# Mutating a nanobody against a Bacillota inorganic diphosphatase

Target, an inorganic diphosphatase from Bacillota (possibly a single domain of it): MKSYLGKTVDIRIDRPIGSTHPKYPGLSYPVNYGYIPNVLGGDGEELDVYLLGVNEPVTEYKGKIIGIAHREDDVEDKLVAASVDLTFTKEHIEQAIRFQEKYYKTTVEVLK

Starting nanobody (VHH): EVQLVESGGGLVQAGGSLRLSCVASGITISNHSMAWYRQPPGNERDWVATIVLGKLNYADSVKGRFTVSRDNAKNTLYLQMNSLEPEDTATYYCWDFLVVIWGQGTLVTVSS

Backbone model:
């Protein structure tokens, strides 16, 4: 996971802004959410990525990994990306992803 | 400079109403995912409501009493608070998911 920090990756967005969370039907995604194609995480699923700083729904994006959401009570961590020119504080990243991460025991590691 | 500035807070008796405003400058918020949060004295910030592409979601504690709206011509997000209770006493913040910033807050005090 830490090897991704600072890397630029291609992201496929399968949960664009406004889409409904499949597990929590009252939750709409306030940010673009997707995955890195053809890369498998520890659970054998593709590696999920929050995309911050993009103000419209998109289907794909080339973004820089600026953080990692470490879930203590789950087998998989999540990545956090933004455009290559943007970075955010740990506290702002935590807030931006809390809409979904509030259901987990999550700590955020940021690119230094 | 990008800023969110909340206003409209004050002292109000239980059962009363207030309308909070969050005015954005330096950005246009018309399609932004945004939220209202509140911080009761001595407590953490609690989620109140979210707007995502016109879809509105509310915390159970405020559902039916609070309403979010947005006036694009005024670049302003509103929170209409009705049937206020002492438990609604807090500093209210607006949050923009897409530029990842907080407002500075406006204090609401509800007296019994």
């Amino acid at each position: 996971m830490k090897s991704y920090l600072g890397k630029t990756v291609d992201i496929r967005i399968d949960r664009p802004i406004g889409s409904t969370h499949p597990k929590y039907p009252g939750l709409s995604y306030p940010v673009n959410y997707g995955y890195i194609p053809n890369v498998l995480g520890g659970d054998g699923e593709e590696l999920d990525v929050y995309l911050l700083g993009v103000n419209e729904p998109v289907t794909e994006y080339k973004g820089k990994i600026i953080g990692i959401a470490h879930r203590e009570d789950d087998v998989e961590d999540k990545l956090v990306a933004a455009s290559v020119d943007l970075t955010f504080t740990k506290e702002h990243i935590e807030q931006a992803i809390r809409f979904q991460e509030k259901y987990y025991k999550t700590t955020v590691e940021v690119l230094k | 400079e990008v800023q969110l500035v909340e206003s409209g807070g004050g002292l109000v008796q239980a059962g009363g109403s207030l309308r909070l405003s969050c005015v954005a400058s330096g950005i246009t918020i018309s399609n932004h995912s945004m939220a209202w949060y509140r911080q009761p004295p001595g407590n953490e910030r609690d989620w109140v409501a979210t707007i995502v592409l016109g879809k509105l979601n509310y915390a159970d504690s405020v559902k039916g009493r609070f309403t979010v709206s947005r006036d694009n011509a005024k670049n302003t997000l509103y929170l209409q608070m009705n049937s206020l209770e002492p438990e609604d006493t807090a500093t209210y913040y607006c949050w923009d998911f897409l530029v990842v910033i907080w407002g500075q807050g406006t204090l609401v005090t509800v007296s019994s």

The site had two parts. Target loops supplied I17, G18, the stretch from G26 to V31, the stretch from L52 to P57, and F88, while a helix supplied H92, Q95 and A96. In the starting design, CDR1 and CDR2 faced the loops, CDR3 bridged loops and helix, and framework residues Y37 and W102 met the target's Q95. Nanobody positions are numbered sequentially along the chain, without an antibody numbering scheme.

All structures and outcomes here were computed, and none was tested in the lab. Each mutant was compared with the parent sequence, meaning the best design up to that point.

## 1. S33I

S33I scored far below the parent sequence. In CDR1, S33 had rested against the target's P30 and hydrogen-bonded to its backbone, whereas the mutant had no reliable predicted pose. Isoleucine lacks a hydroxyl and takes up more room, so either the missing bond or crowding could have been responsible.

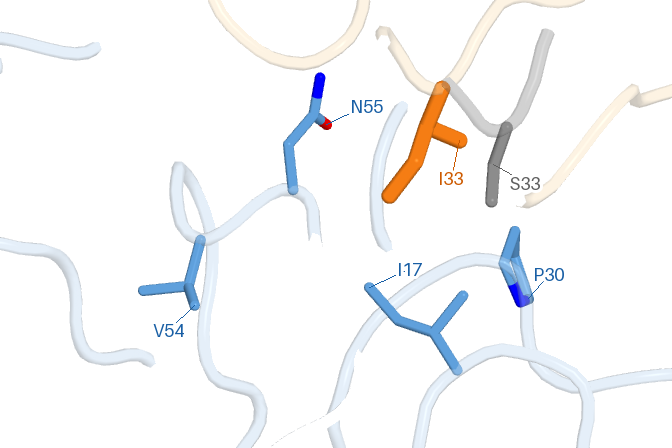
S33I near the target's I17, P30, V54 and N55, with the old side chain in gray, the new one in orange and target residues in blue. In every panel, a dashed line is a polar contact in that particular model; the text counts only contacts that most of the models share.

## 2. H32F

This mutant fell far below the parent sequence. H32, also in CDR1, had only grazed the target's N55, yet with phenylalanine the complex could not be modelled confidently. That faint contact does not explain the result, though histidine's polar ring may have helped shape the loop.

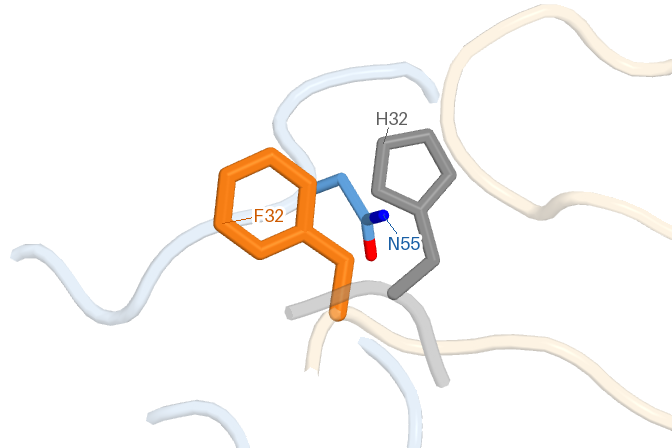
H32F beside the target's N55.

## 3. F97V

With F97V, the design scored far below the parent sequence. The ring of F97 in CDR3 had lain against the target's P30, V31 and A96, spanning loop and helix. No dependable pose emerged with valine, which is also hydrophobic but was probably too short to cover that surface.

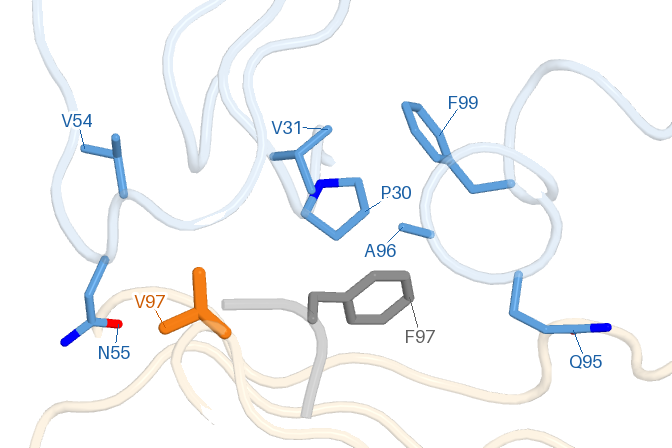
F97V among target residues including P30, V31 and A96.

## 4. L98I

L98I scored above the parent sequence and was carried forward. This CDR3 side chain kept its contact with the target's N55 but traded I17 for V54. Elsewhere, the nanobody's N31 gained a hydrogen bond to the backbone of target N55. Isoleucine is the same size as leucine but branches closer to the main chain, which may have let both CDRs settle better against this loop.

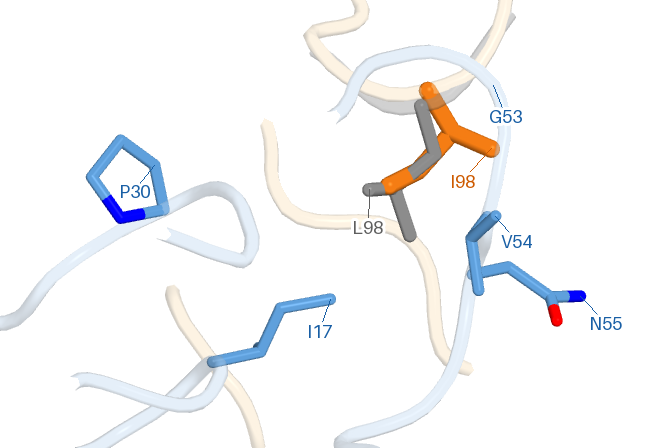
L98I with the target's I17, P30, G53, V54 and N55.

## 5. N31S

N31S came in far below the parent sequence, which now contained I98. The hydrogen bond from the nanobody's N31 to the backbone of target N55 disappeared, and serine made only a glancing contact there. Although polar, it was probably too short to reach the same partner.

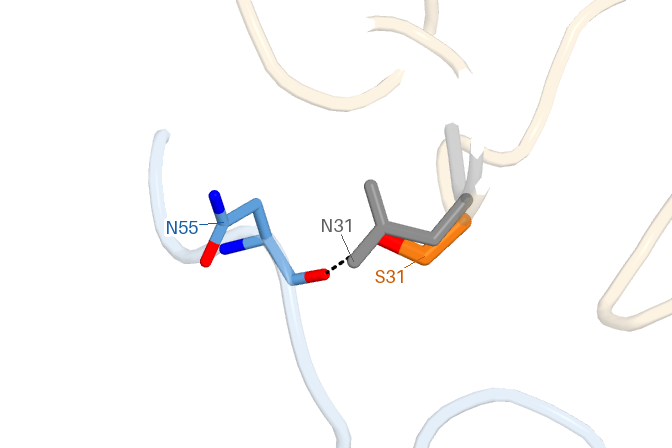
N31S next to the target's N55.

## 6. V52W

The V52W mutant scored far below the parent sequence. V52 in CDR2 had nestled against the target's S28 and P30, and tryptophan left the model without a trustworthy binding pose. The likely explanation is that its double ring needed much more space than valine had occupied.

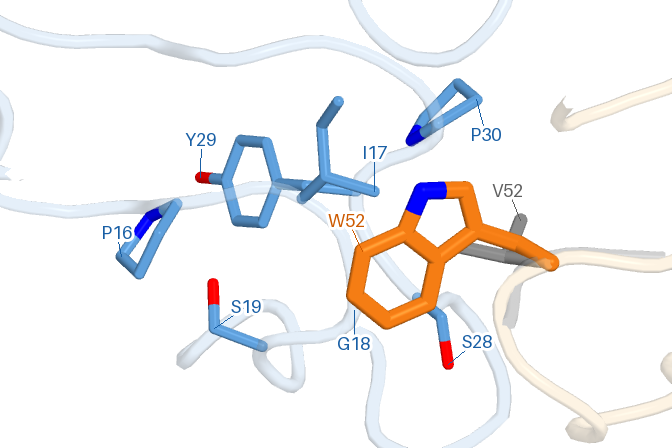
V52W laid onto the earlier design's pose, with target residues including I17, S28, Y29 and P30.

## 7. S33G

Glycine at position 33 put the design far below the parent sequence. It removed the side chain that had touched the target's P30 and bonded to its backbone, and no convincing pose remained. Crowding could not account for this one. Since isoleucine and glycine both lack the hydroxyl, that group was the simplest common explanation, although glycine may also have loosened the chain.

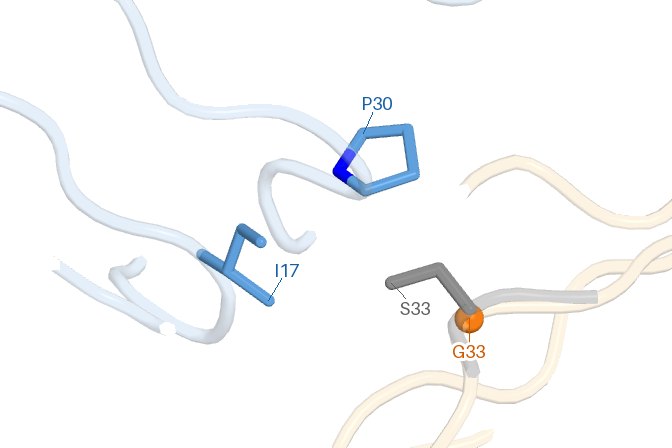
S33G near the target's I17 and P30.

## 8. W95S

W95S landed far below the parent sequence. The nanobody's W95 in CDR3 had covered H92, Q95 and A96 on the target helix, and the serine mutant could not be placed with confidence. A small polar side chain presumably left most of that broad packing surface bare.

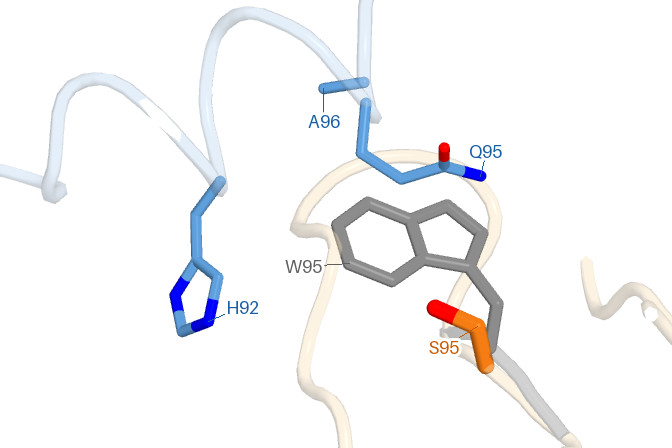
W95S laid onto the earlier design's pose, beside the target's H92, Q95 and A96.

## 9. L53F

L53F scored far below the parent sequence. In the parent, L53 of CDR2 lay against the target's I17 and P57. Phenylalanine kept both and added G18, but the nanobody's N31 lost its hydrogen bond to target N55. The rigid ring may have shifted the neighbouring loops, at a cost that the extra packing did not repay.

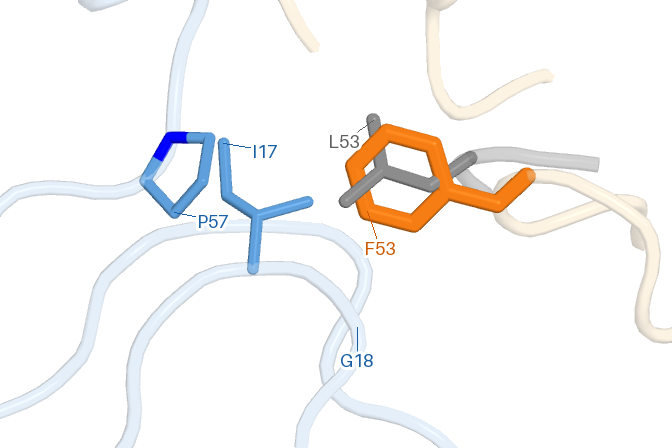
L53F with the target's I17, G18 and P57.

## 10. L53I

This mutation left the design below the parent sequence. Isoleucine still met the target's I17 but no longer reached P57. Branching nearer the backbone probably cost it the reach to span both, so a swap that had helped at position 98 did not transfer here.

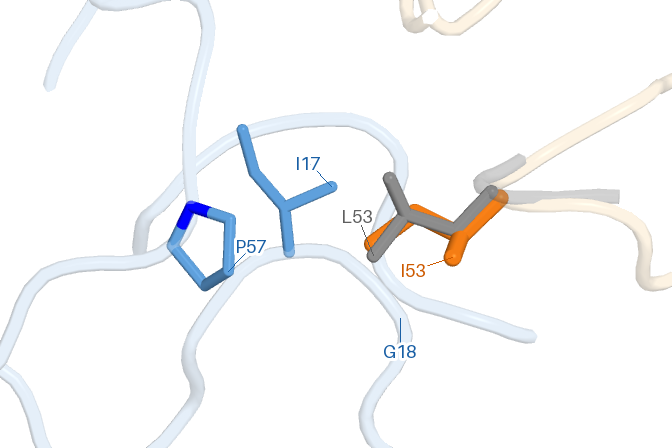
L53I near the target's I17, G18 and P57.

## 11. L53Y

Tyrosine at position 53 scored below the parent sequence. It preserved leucine's contacts with the target's I17 and P57, but the bond between the nanobody's N31 and target N55 was lost, as with phenylalanine. Neither ring supplied a replacement hydrogen bond. The contacts do not explain why tyrosine's drop was the smaller one.

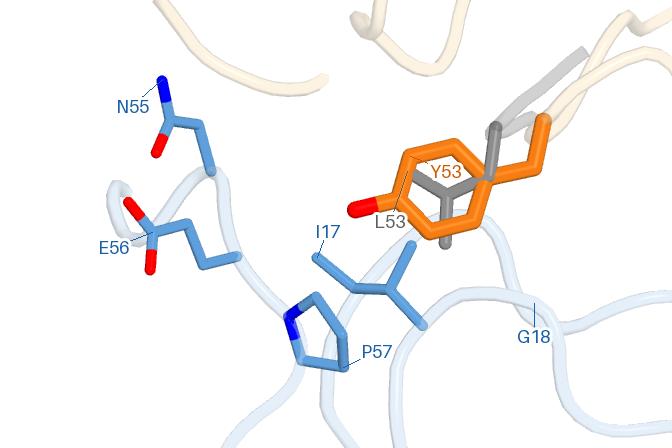
L53Y among target residues including I17, N55 and P57.

## 12. N31H

N31H finished below the parent sequence. Histidine only brushed the target's N55, where asparagine had bonded to the backbone. Its ring can form hydrogen bonds, but apparently did not present a polar atom in the right place. Together with the serine mutant, this suggested that polarity alone was not enough here.

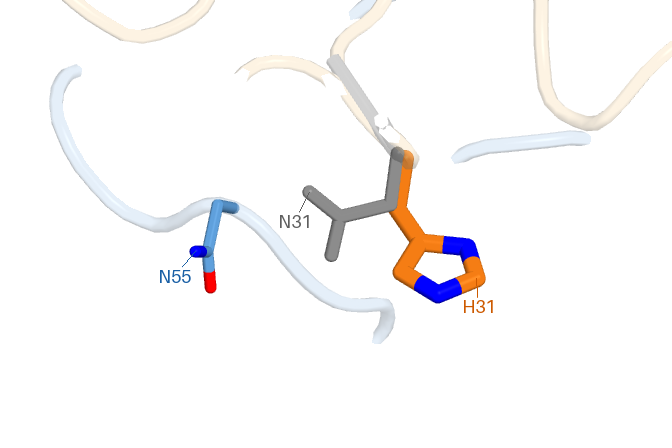
N31H beside the target's N55.

## 13. V52L

The design scored far below the parent sequence with V52L. Valine's packing against the target's S28 and P30 gave way to an uncertain pose. Leucine is just one carbon larger and branches further out, which pointed to a tight shape requirement at this position.

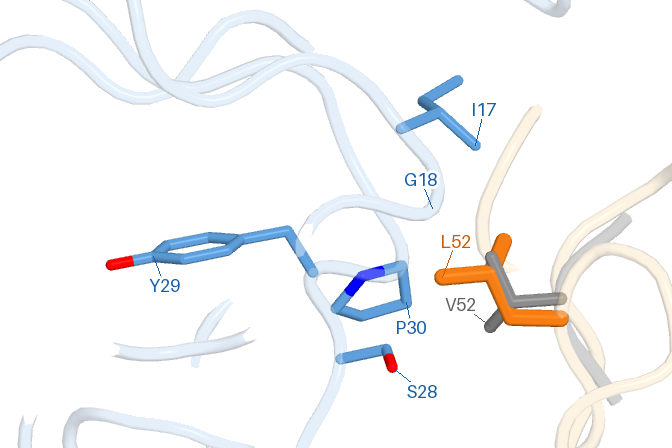
V52L with target residues including S28, Y29 and P30.

## 14. V52F

V52F dropped far below the parent sequence. Once again, the model offered no reliable arrangement in place of valine's fit against the target's S28 and P30. Tryptophan, leucine and phenylalanine are all hydrophobic and all larger than valine, so lack of room was the most plausible shared cause.

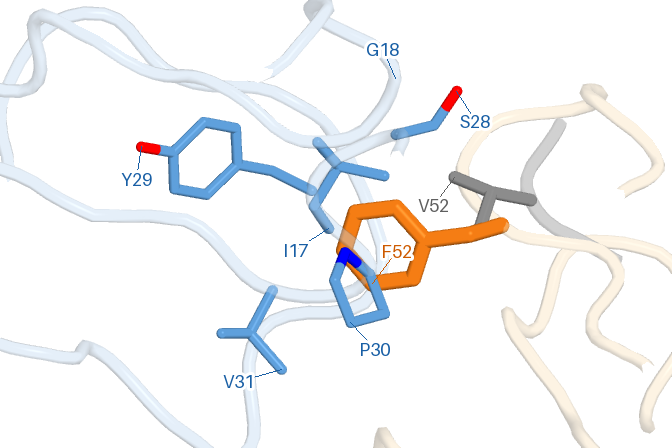
V52F laid onto the earlier design's pose, near target residues including S28, Y29 and P30.

## 15. N57L

This mutant scored far below the parent sequence. The nanobody's N57 in CDR2 had hydrogen-bonded to the backbone of target G26, while leucine merely skimmed G26 and S28. The two side chains are similar in size, so the loss of the amide, with little packing in return, was the likely reason.

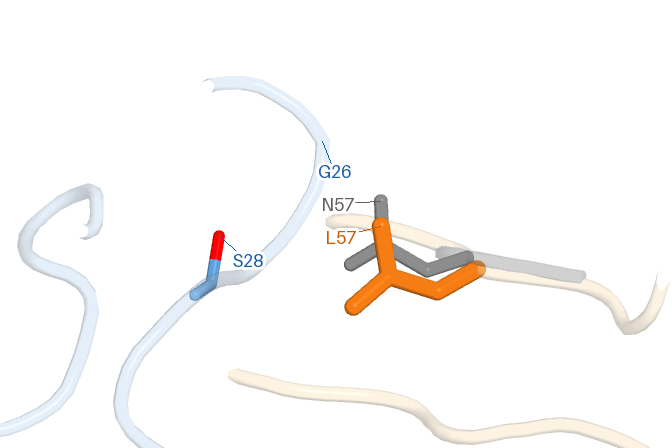
N57L next to the target's G26 and S28.

## 16. L53R

L53R scored above the parent sequence and replaced it. Arginine retained the packing against the target's I17 and P57 and added a hydrogen bond to the backbone of target N55. The nanobody's V52 also picked up contact with target Y29, while its N31 lost the bond to N55.

That same bond had been lost with both aromatic residues, but arginine supplied one of its own. Its long, flexible stem could plausibly do leucine's packing job while the charged tip reached the backbone. This suggested that a bond to target N55 mattered more than which nanobody residue made it.

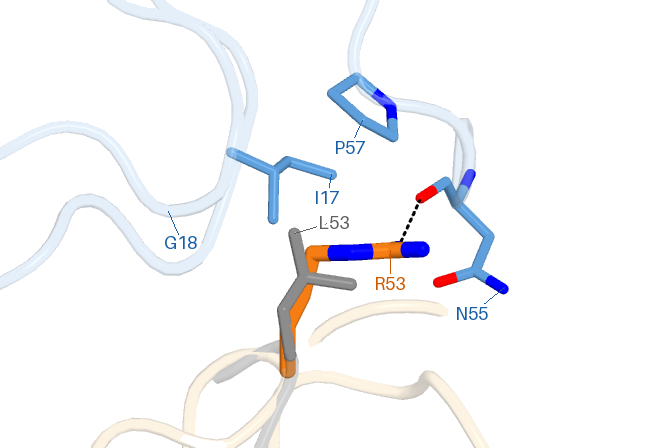
L53R with the target's I17, G18, N55 and P57.

## 17. I98F

I98F ended up far below the parent sequence, which by then carried R53 and I98. Phenylalanine kept the contacts with the target's V54 and N55 and added G53, so no lost contact explains the drop. The ring may have been too bulky to sit comfortably against this loop.

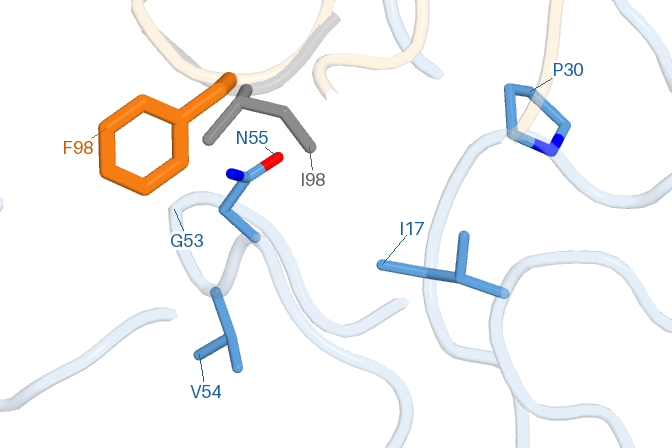
I98F among target residues including G53, V54 and N55.

## 18. V100L

With V100L, the design scored above the parent sequence, and the mutation was kept. V100 in CDR3 had packed against the target's F88 and H92, with a hydrogen bond from its own backbone to H92. Leucine preserved all of this and also reached target A96. Its extra length probably filled available space along the helix without disturbing the main chain.

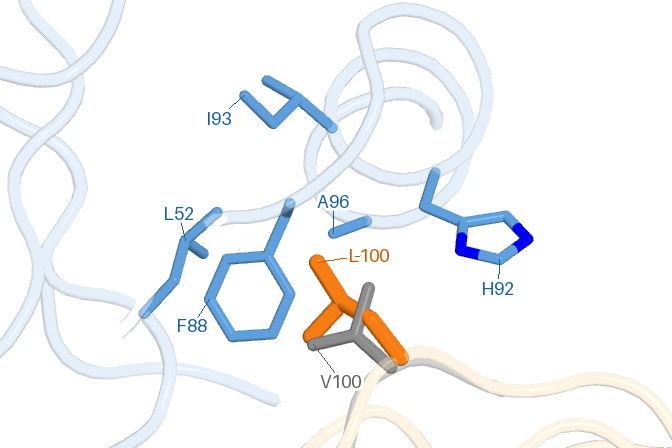
V100L with the target's L52, F88, H92, I93 and A96.

## The final design

The best design overall was L53R + L98I + V100L, which scored far above the starting nanobody and had a confidently predicted interface.

Final sequence: EVQLVESGGGLVQAGGSLRLSCVASGITISNHSMAWYRQPPGNERDWVATIVRGKLNYADSVKGRFTVSRDNAKNTLYLQMNSLEPEDTATYYCWDFIVLIWGQGTLVTVSS

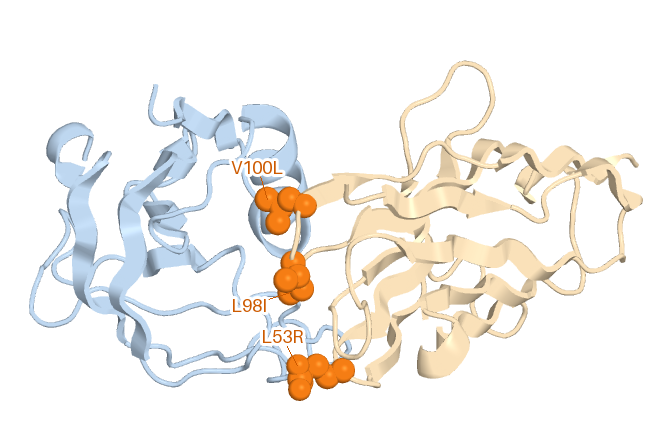
The whole final complex, with the target in pale blue, the nanobody in pale orange and the side chains that differ from the start as orange spheres.

## What this target wants from a binder

Along the target's loops, the predictions favor polar side chains placed to bond with exposed backbone: nanobody S33 to target P30, N57 to target G26, and R53 to target N55. Position 53 did best with a long, flexible residue that could also pack against the target's I17 and P57. N31 was preferred while it supplied the bond to N55, but was not retested after arginine took over.

For packing, the predictions favor large aromatics at nanobody positions 95 and 97, covering the helix and the target's P30 and V31. The other hydrophobic positions appeared to need closely matched aliphatic shapes: valine at 52 against target S28 to P30, isoleucine at 98 against V54 and N55, and leucine at 100 against F88, H92 and A96. The nanobody's Y37, K55 and W102 also made contacts but were never mutated, so their importance is unknown.

The predictions argue against enlarging V52, shrinking W95 or F97, putting aromatic rings at 53 or 98, swapping H32 for phenylalanine, or removing the polar groups of S33 and N57. Touching more of the target was not enough by itself: the favored mutations refined the fit while keeping or replacing the hydrogen bonds.